# Interface substitutions in a nanobody designed against a bacterial YdhG-like protein

The target was a bacterial YdhG-like domain-containing protein, of which the sequence used may represent a single domain.

Target sequence: MAKSTAETVEEYIQELPEFRRETIEKIRELILNNLPDGYEETMNWGMISYEIPLETYPDTYNNQPLNYLGLAAQKKHNALYLMSVYQDEELQDWLEEQFEEANKPMDMGRSCLRFQNINDLPLDAIATIIAKHTPEDFIAAYEETRK

Starting nanobody (VHH): QVQLQESGGGLVAAGGSLRLSCAASGNIDSINIMGWYRQAPGKERELVASIISDGITNYADSVKGRFTISRDNAKNTVYLAMASLKPEDTAVYYCAAGRLDPIFTFVPKTEDFDYWGQGTQVTVSS

Structure prediction before any mutation:
Amino acid sequence: MAKSTAETVEEYIQELPEFRRETIEKIRELILNNLPDGYEETMNWGMISYEIPLETYPDTYNNQPLNYLGLAAQKKHNALYLMSVYQDEELQDWLEEQFEEANKPMDMGRSCLRFQNINDLPLDAIATIIAKHTPEDFIAAYEETRK
Amino acid sequence: QVQLQESGGGLVAAGGSLRLSCAASGNIDSINIMGWYRQAPGKERELVASIISDGITNYADSVKGRFTISRDNAKNTVYLAMASLKPEDTAVYYCAAGRLDPIFTFVPKTEDFDYWGQGTQVTVSS
Repeated sequence: MAKSTAETVEEYIQELPEFRRETIEKIRELILNNLPDGYEETMNWGMISYEIPLETYPDTYNNQPLNYLGLAAQKKHNALYLMSVYQDEELQDWLEEQFEEANKPMDMGRSCLRFQNINDLPLDAIATIIAKHTPEDFIAAYEETRK
Repeated sequence: QVQLQESGGGLVAAGGSLRLSCAASGNIDSINIMGWYRQAPGKERELVASIISDGITNYADSVKGRFTISRDNAKNTVYLAMASLKPEDTAVYYCAAGRLDPIFTFVPKTEDFDYWGQGTQVTVSS
């Protein structure tokens, strides 16, 4: 899949087709309103990325900042990357229940939650996941996977 | 579907070297991570080394500095060069392959590997 070459989040959003922009902007707003202090929004991996800066935690196996969340407009869908869900089976089960309770089908592959518009997502549940882990909590989880 | 074929195992004296190979065939576009796991009798399967298609590698601490993983993308083949072998390295070695979105900066998890080879025995005699 082609990656965006945009250097800023605003540039990325401006490059999107008009019909994609509103949905991406609403999810970005949800992320920014719920994201714990210490994460930085930037462009990385061809998408909007929410990361722990290398200045804060440099000891990563690939010398890249740890990614907590990602938001992308892909060819056939939008993608929301929820690393805490990827790492925590109980949180994944909980999220599945939230989709069921909202009567919304959950389209999640191994790495991302796929959606077309804002109404596909149980936004209160997504906000809860965004707020779940401080940078310190997320670093601890990362260090556990390296053992 | 992807098929993985290991080769290169065998019996070697302590201090010796072996090179394992794993050729991937089938739907190659469905994979971007490859790795080697090993399982000694009575133990759980453990990661030895992994490689992401852009050349990023990870190693278990027990093999760091002695083992080297590499990939020939043209042949869709991954190699494990094993040097300074110890009896503790005795195990069945499994090739594994899967797909991990590049935004993940975590070390690949065992669950990220969808495809597994049959395994090749490495025995290091003391």

The site combined helix residues (M83, Y86, Q87, F138, Y142), strand residues (M47, N67, Y81) and loop residues (W45, Y61, N62, R110). The nanobody approached it mainly through CDR3, with some contact from CDR2. Numbering ran sequentially along each chain and followed no antibody scheme.

Binding was never measured, and every structure and outcome described here was computed. Each trial made substitutions in the nanobody and was compared with the reference, the best design up to that point.

## Trial 1: R99E and F106S

With R99E and F106S in CDR3, computed binding went down. The variant could not be placed reliably. Binder R99 had made a backbone hydrogen bond to target R110, while F106 had packed against target Q87, F138, Y142 and T145. Serine probably left this largely aromatic surface uncovered, although the charge reversal may also have mattered.

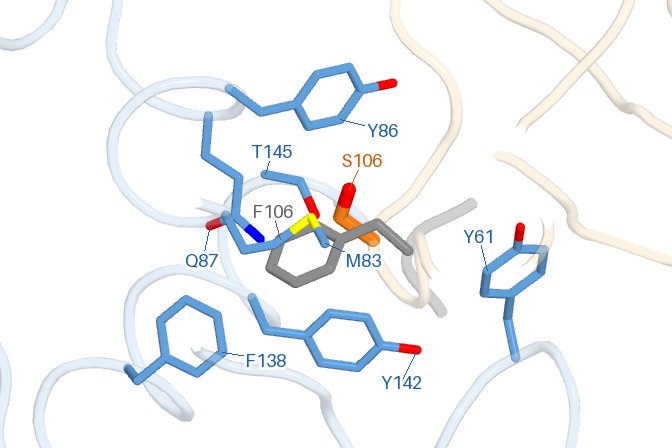
F106S near target Y61, F138 and Y142, with the old side chain gray, the new one orange and target residues blue. Throughout, dashed lines are the polar contacts of just the one model drawn; the description keeps to bonds found in a majority of the models.

## Trial 2: P102W and T105N

The CDR3 pair P102W and T105N came out ahead in the prediction and became the reference. Binder W102 kept proline's contact with target W45, reached Y81 and made a backbone hydrogen bond to S111. N105 retained threonine's bond to the target's N67 backbone and added bonds to N62 and the Q64 and P65 backbone. An amide both donates and accepts hydrogen bonds, which plausibly suited this loop, but neither substitution was isolated.

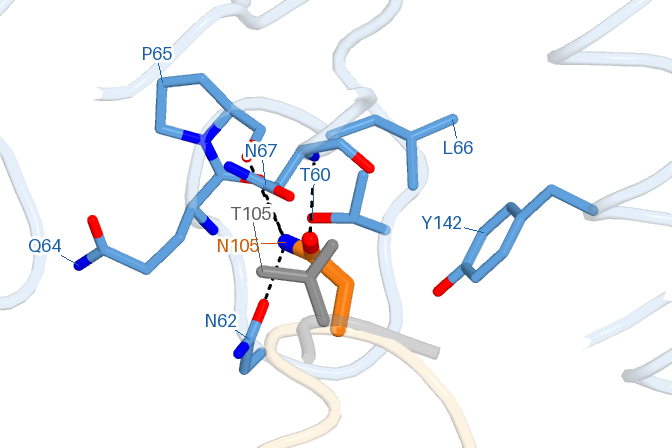
T105N among target N62, Q64, P65 and N67.

## Trial 3: N58A and E111P

Predicted affinity fell sharply with N58A in CDR2 and E111P in CDR3, and no dependable complex emerged. Binder N58 had rested on target Y61, and the E111 backbone had hydrogen-bonded to target R110. Proline lacks an amide hydrogen and restricts the backbone, so it may have disrupted that bond or the loop's shape.

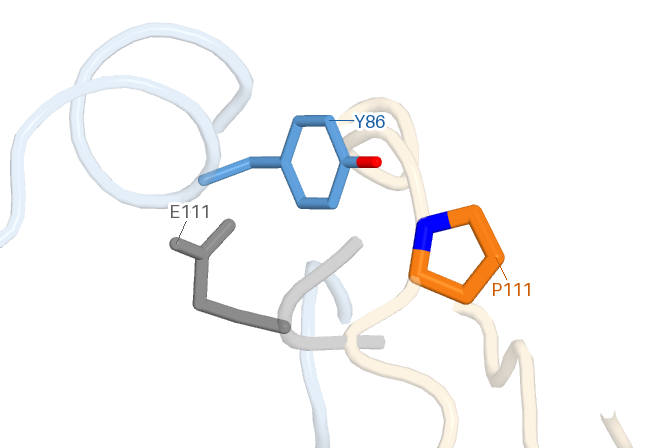
E111P near target Y86, with the variant laid onto the earlier design's pose.

## Trial 4: N58P

N58P alone raised computed binding and was carried forward. Like asparagine, proline packed on target Y61, which binder V107 now also reached, while binder W102 lost contact with target Y81. Proline's nonpolar ring may have suited the tyrosine better or steadied CDR2.

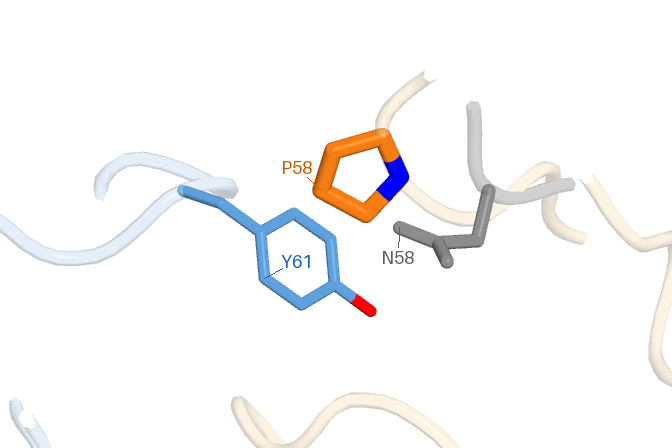
N58P beside target Y61.

## Trial 5: D101L and F106L

Combining D101L and F106L in CDR3 put the design far behind in the prediction. Its placement was uncertain. Binder D101 had hydrogen-bonded to the backbone of target R110, S111 and C112 and formed a salt bridge with target R114, interactions that a leucine side chain cannot make. F106 had lain against target residues including M83, Y86, F138 and Y142. The polar loss was a plausible cause, but this trial could not separate the substitutions.

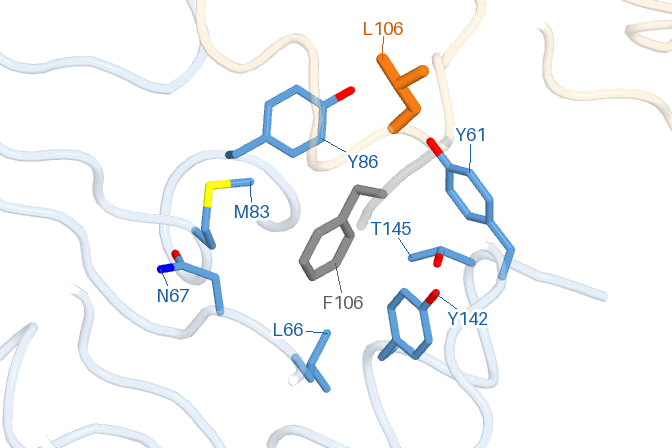
F106L near target M83, Y86 and Y142, with the variant laid onto the earlier design's pose.

## Trial 6: F104Y and E111R

F104Y and E111R, both in CDR3, left predicted affinity essentially unchanged, and the reference stood. Tyrosine reproduced phenylalanine's packing on target W45, M47, N67, Y81 and M83, suggesting room for a hydroxyl. Binder R111 kept the backbone bond to target R110 and added a salt bridge with E89 and a hydrogen bond to Q92. These additions brought no net benefit, perhaps because exposed polar groups compete with water.

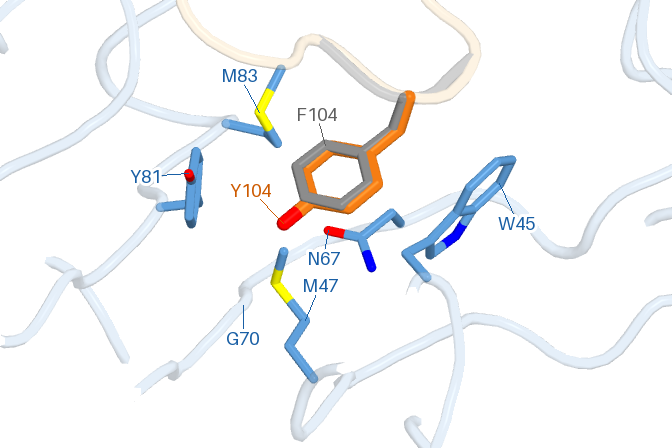
F104Y against target W45, M47, Y81 and M83.

## Trial 7: N105G

Computed binding went down with N105G. Glycine only grazed target Y61 and N62, losing asparagine's hydrogen bonds to N62 and the backbone of Q64, P65 and N67. This single substitution suggested that the amide anchored CDR3, although glycine's flexibility could also have been costly.

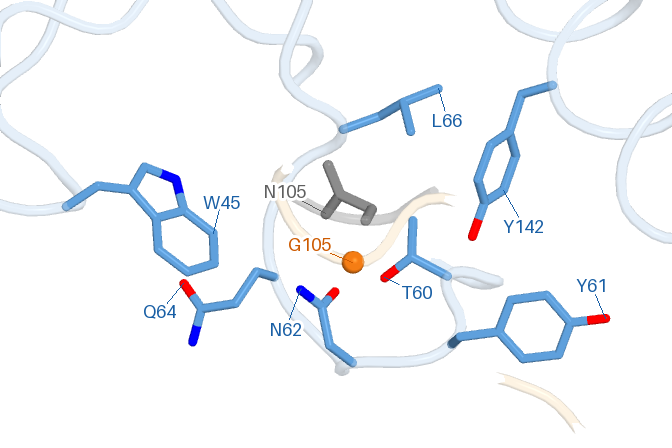
N105G beside target Y61, N62 and Q64.

## Trial 8: I56L

The CDR2 substitution I56L came out about level in the prediction and was not kept. Isoleucine had scarcely reached target Y61, whereas leucine packed on W45, Y61 and N62. Elsewhere, binder F104 lost its backbone bond to target N62, and binder D114 lost its salt bridge with target R110, possibly offsetting the added packing.

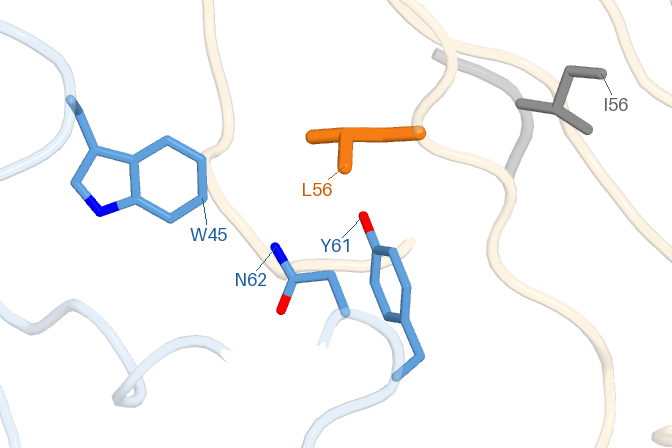
I56L beside target W45, Y61 and N62.

## Trial 9: D101R and N105H

D101R with N105H caused a large fall in predicted affinity and gave no trustworthy binding geometry. Arginine put a positive charge where aspartate had paired with target R114 and bonded to the R110–C112 backbone. Histidine's bulkier ring probably could not reproduce asparagine's bonds along the target's N62–N67 segment. Either change could have been responsible.

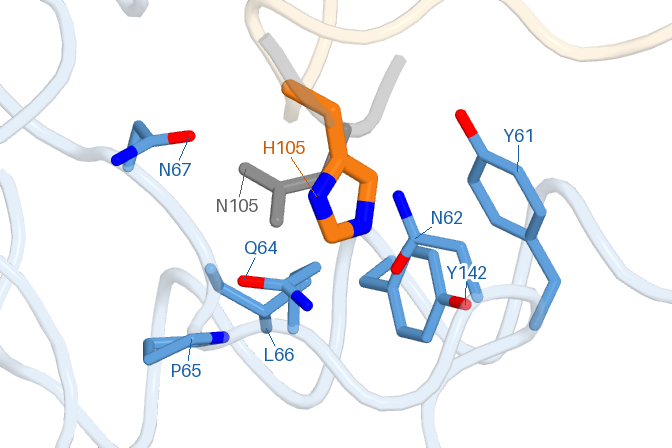
N105H near target N62, Q64, P65 and N67.

## Trial 10: P58V and I103L

The variant carrying P58V in CDR2 and I103L in CDR3 finished behind in the prediction. Valine still packed on target Y61, and leucine kept isoleucine's contact with target Y86 but lost M83. These small differences did not clearly explain the decline, though both substitutions could have altered backbone preferences.

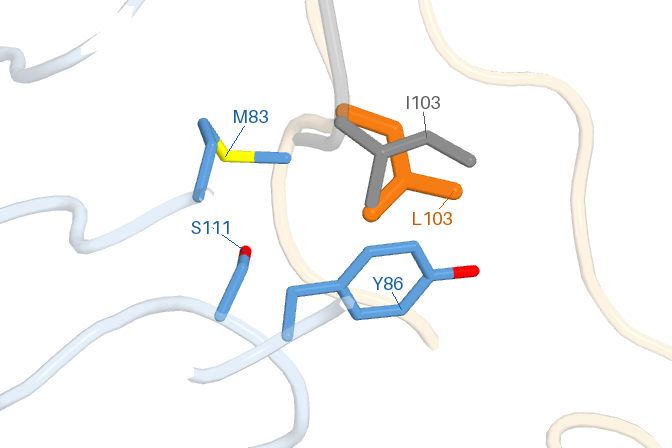
I103L near target M83, Y86 and S111.

## Trial 11: I56L and F106L

With I56L and F106L together, predicted affinity rose markedly, giving a new reference. Binder L56 again packed on target W45, Y61 and N62. L106 gave up phenylalanine's contacts with target L66 and Y142, retained M83, Y86, Q87 and F138, and gained a backbone hydrogen bond to Y61. Binder framework residue D61 also formed a backbone bond with target R146, although binder K64 came close to that like charge and binder D101 lost its salt bridge.

Because I56L alone had been neutral, the gain apparently required F106L, by itself or in combination. The smaller hydrophobic side chain may have let the nanobody settle differently. In hindsight, D101L was the likelier cause of the decline in trial 5.

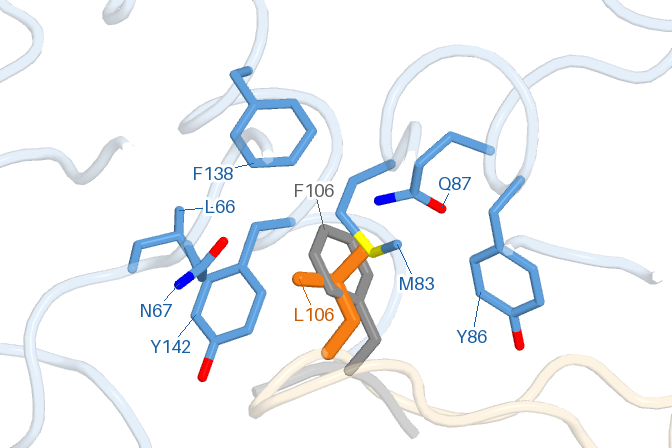
F106L among target M83, Y86, Q87 and F138.

## Trial 12: L100Q and P108L

Computed binding dropped steeply with L100Q and P108L in CDR3, and the complex could not be modelled with confidence. Binder L100 had packed against target R110, whose aliphatic stem may suit leucine better than glutamine. P108 had made little contact with target Y86, so any contribution from it probably lay in shaping the loop.

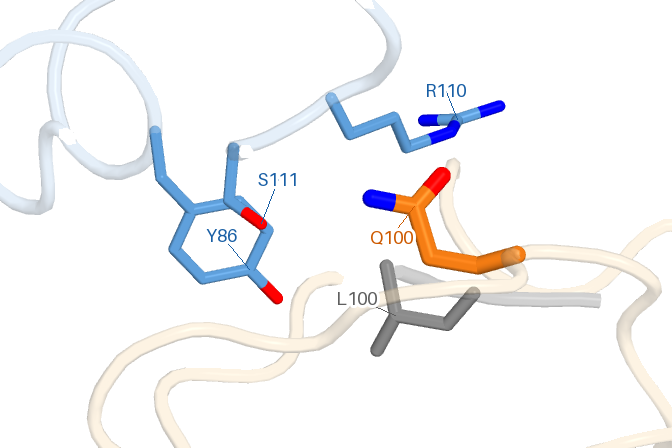
L100Q near target Y86, R110 and S111, with the variant laid onto the earlier design's pose.

## Trial 13: N105Y

On its own, N105Y came out far behind in the prediction. Tyrosine left the target's N62–N67 segment, instead packing on M83 and hydrogen-bonding to S111. Binder D101 also lost its bonds to the target's S111 and C112 backbone. The ring was probably too large for asparagine's niche and forced a rearrangement.

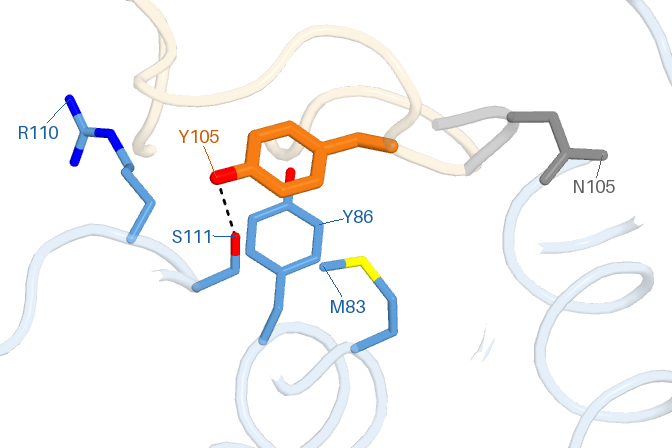
N105Y near target M83, Y86 and S111, with the old binder laid onto the new pose.

## Trial 14: W102P and P108L

Pairing the reversion W102P with P108L lowered predicted affinity greatly. Proline touched target Y81 but lost tryptophan's packing on W45 and backbone bond to S111. Binder L108, like the proline before it, only brushed target Y86, while binder L56 lost target W45 and Y61. Reduced aromatic packing and altered loop shape were both plausible causes.

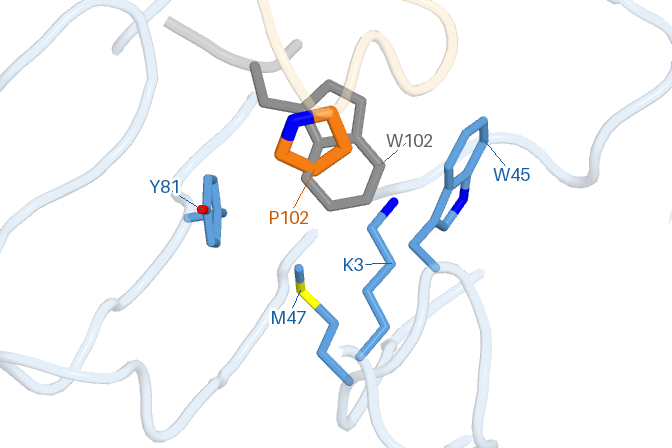
W102P near target W45, M47 and Y81.

## Trial 15: I103L and L106Y

I103L and L106Y sent computed binding far down. Binder position 103 still packed on target Y86. Y106 kept leucine's packing partners and added target Y142, but lost the backbone bond to Y61. The binder's L56 contacts with target W45 and Y61 and its framework bond to target R146 also disappeared. An aromatic ring may have undone the fit gained in trial 11, although I103L could have contributed.

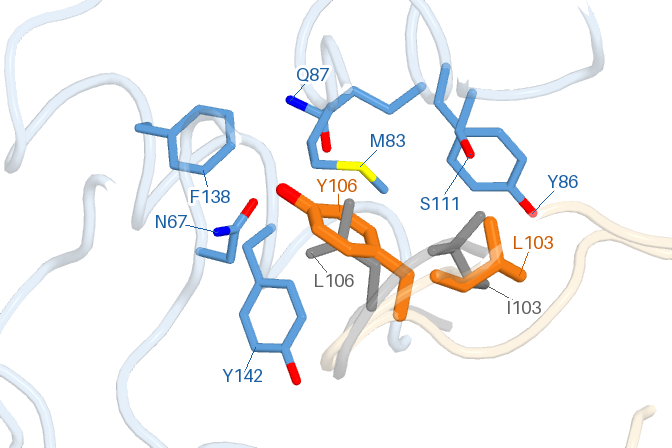
L106Y and I103L near target M83, Y86, F138 and Y142.

## Trial 16: L56M and N105D

Predicted affinity fell substantially with L56M and N105D. Methionine kept target W45 and N62 but lost Y61. Aspartate bonded to target T60 and the N62–Q64 backbone, abandoning asparagine's bonds to P65 and N67. A carboxylate cannot donate hydrogen bonds to backbone carbonyls, which may explain the shift, but its effect was not separated from that of L56M.

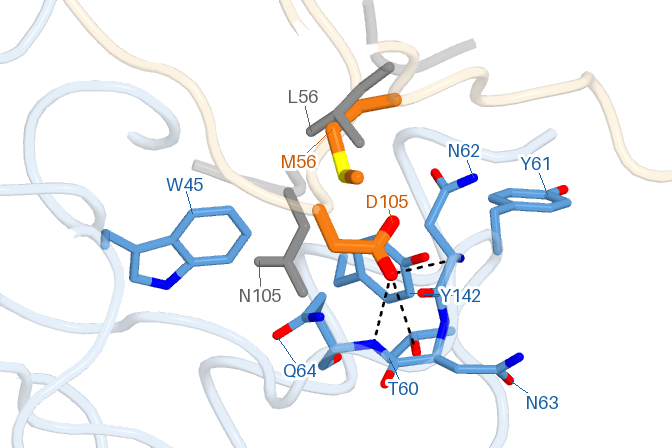
N105D and L56M near target W45, T60, Y61, N62 and Q64.

## Final design and the target's preferences

The best design was that of trial 11, carrying I56L, N58P, P102W, T105N and F106L. It came out far ahead of the start in the prediction, with a confidently modelled interface.

Final sequence: QVQLQESGGGLVAAGGSLRLSCAASGNIDSINIMGWYRQAPGKERELVASIISDGLTPYADSVKGRFTISRDNAKNTVYLAMASLKPEDTAVYYCAAGRLDWIFNLVPKTEDFDYWGQGTQVTVSS

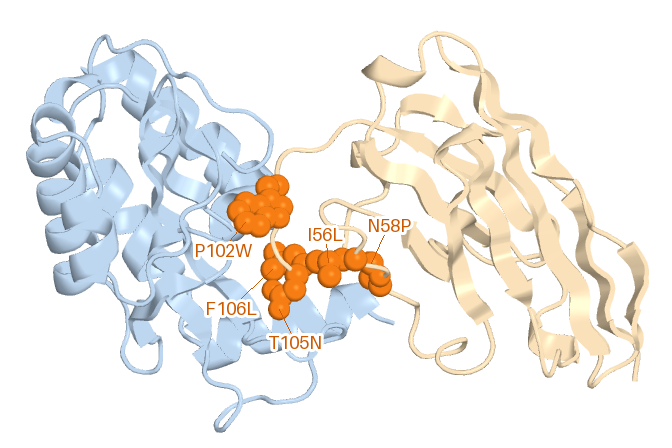
The final complex, with the target pale blue, the binder pale orange and side chains that differ from the start shown as orange spheres.

The predictions favored a hydrophobic CDR3 held by precisely placed polar groups. Binder N105 had the clearest support: its compact amide bonded along the target's N62–N67 segment, and both glycine and tyrosine lowered computed binding. Position 104 placed an aromatic ring against target W45, M47, Y81 and M83, with tyrosine apparently tolerated. Position 106 did best with leucine against target M83, Y86 and F138, in the company of binder L56. In CDR2, proline at 58 was preferred over asparagine against target Y61.

Evidence from paired substitutions also favored binder W102 against target W45 and Y81, and D101 against the target's R110–C112 backbone. With the same limitation, it argued for keeping binder L100, I103 and P108, and for avoiding serine or tyrosine at 106, histidine or aspartate at 105, and proline at 111. Added contacts alone, as in trials 6 and 8, were not enough to raise predicted affinity.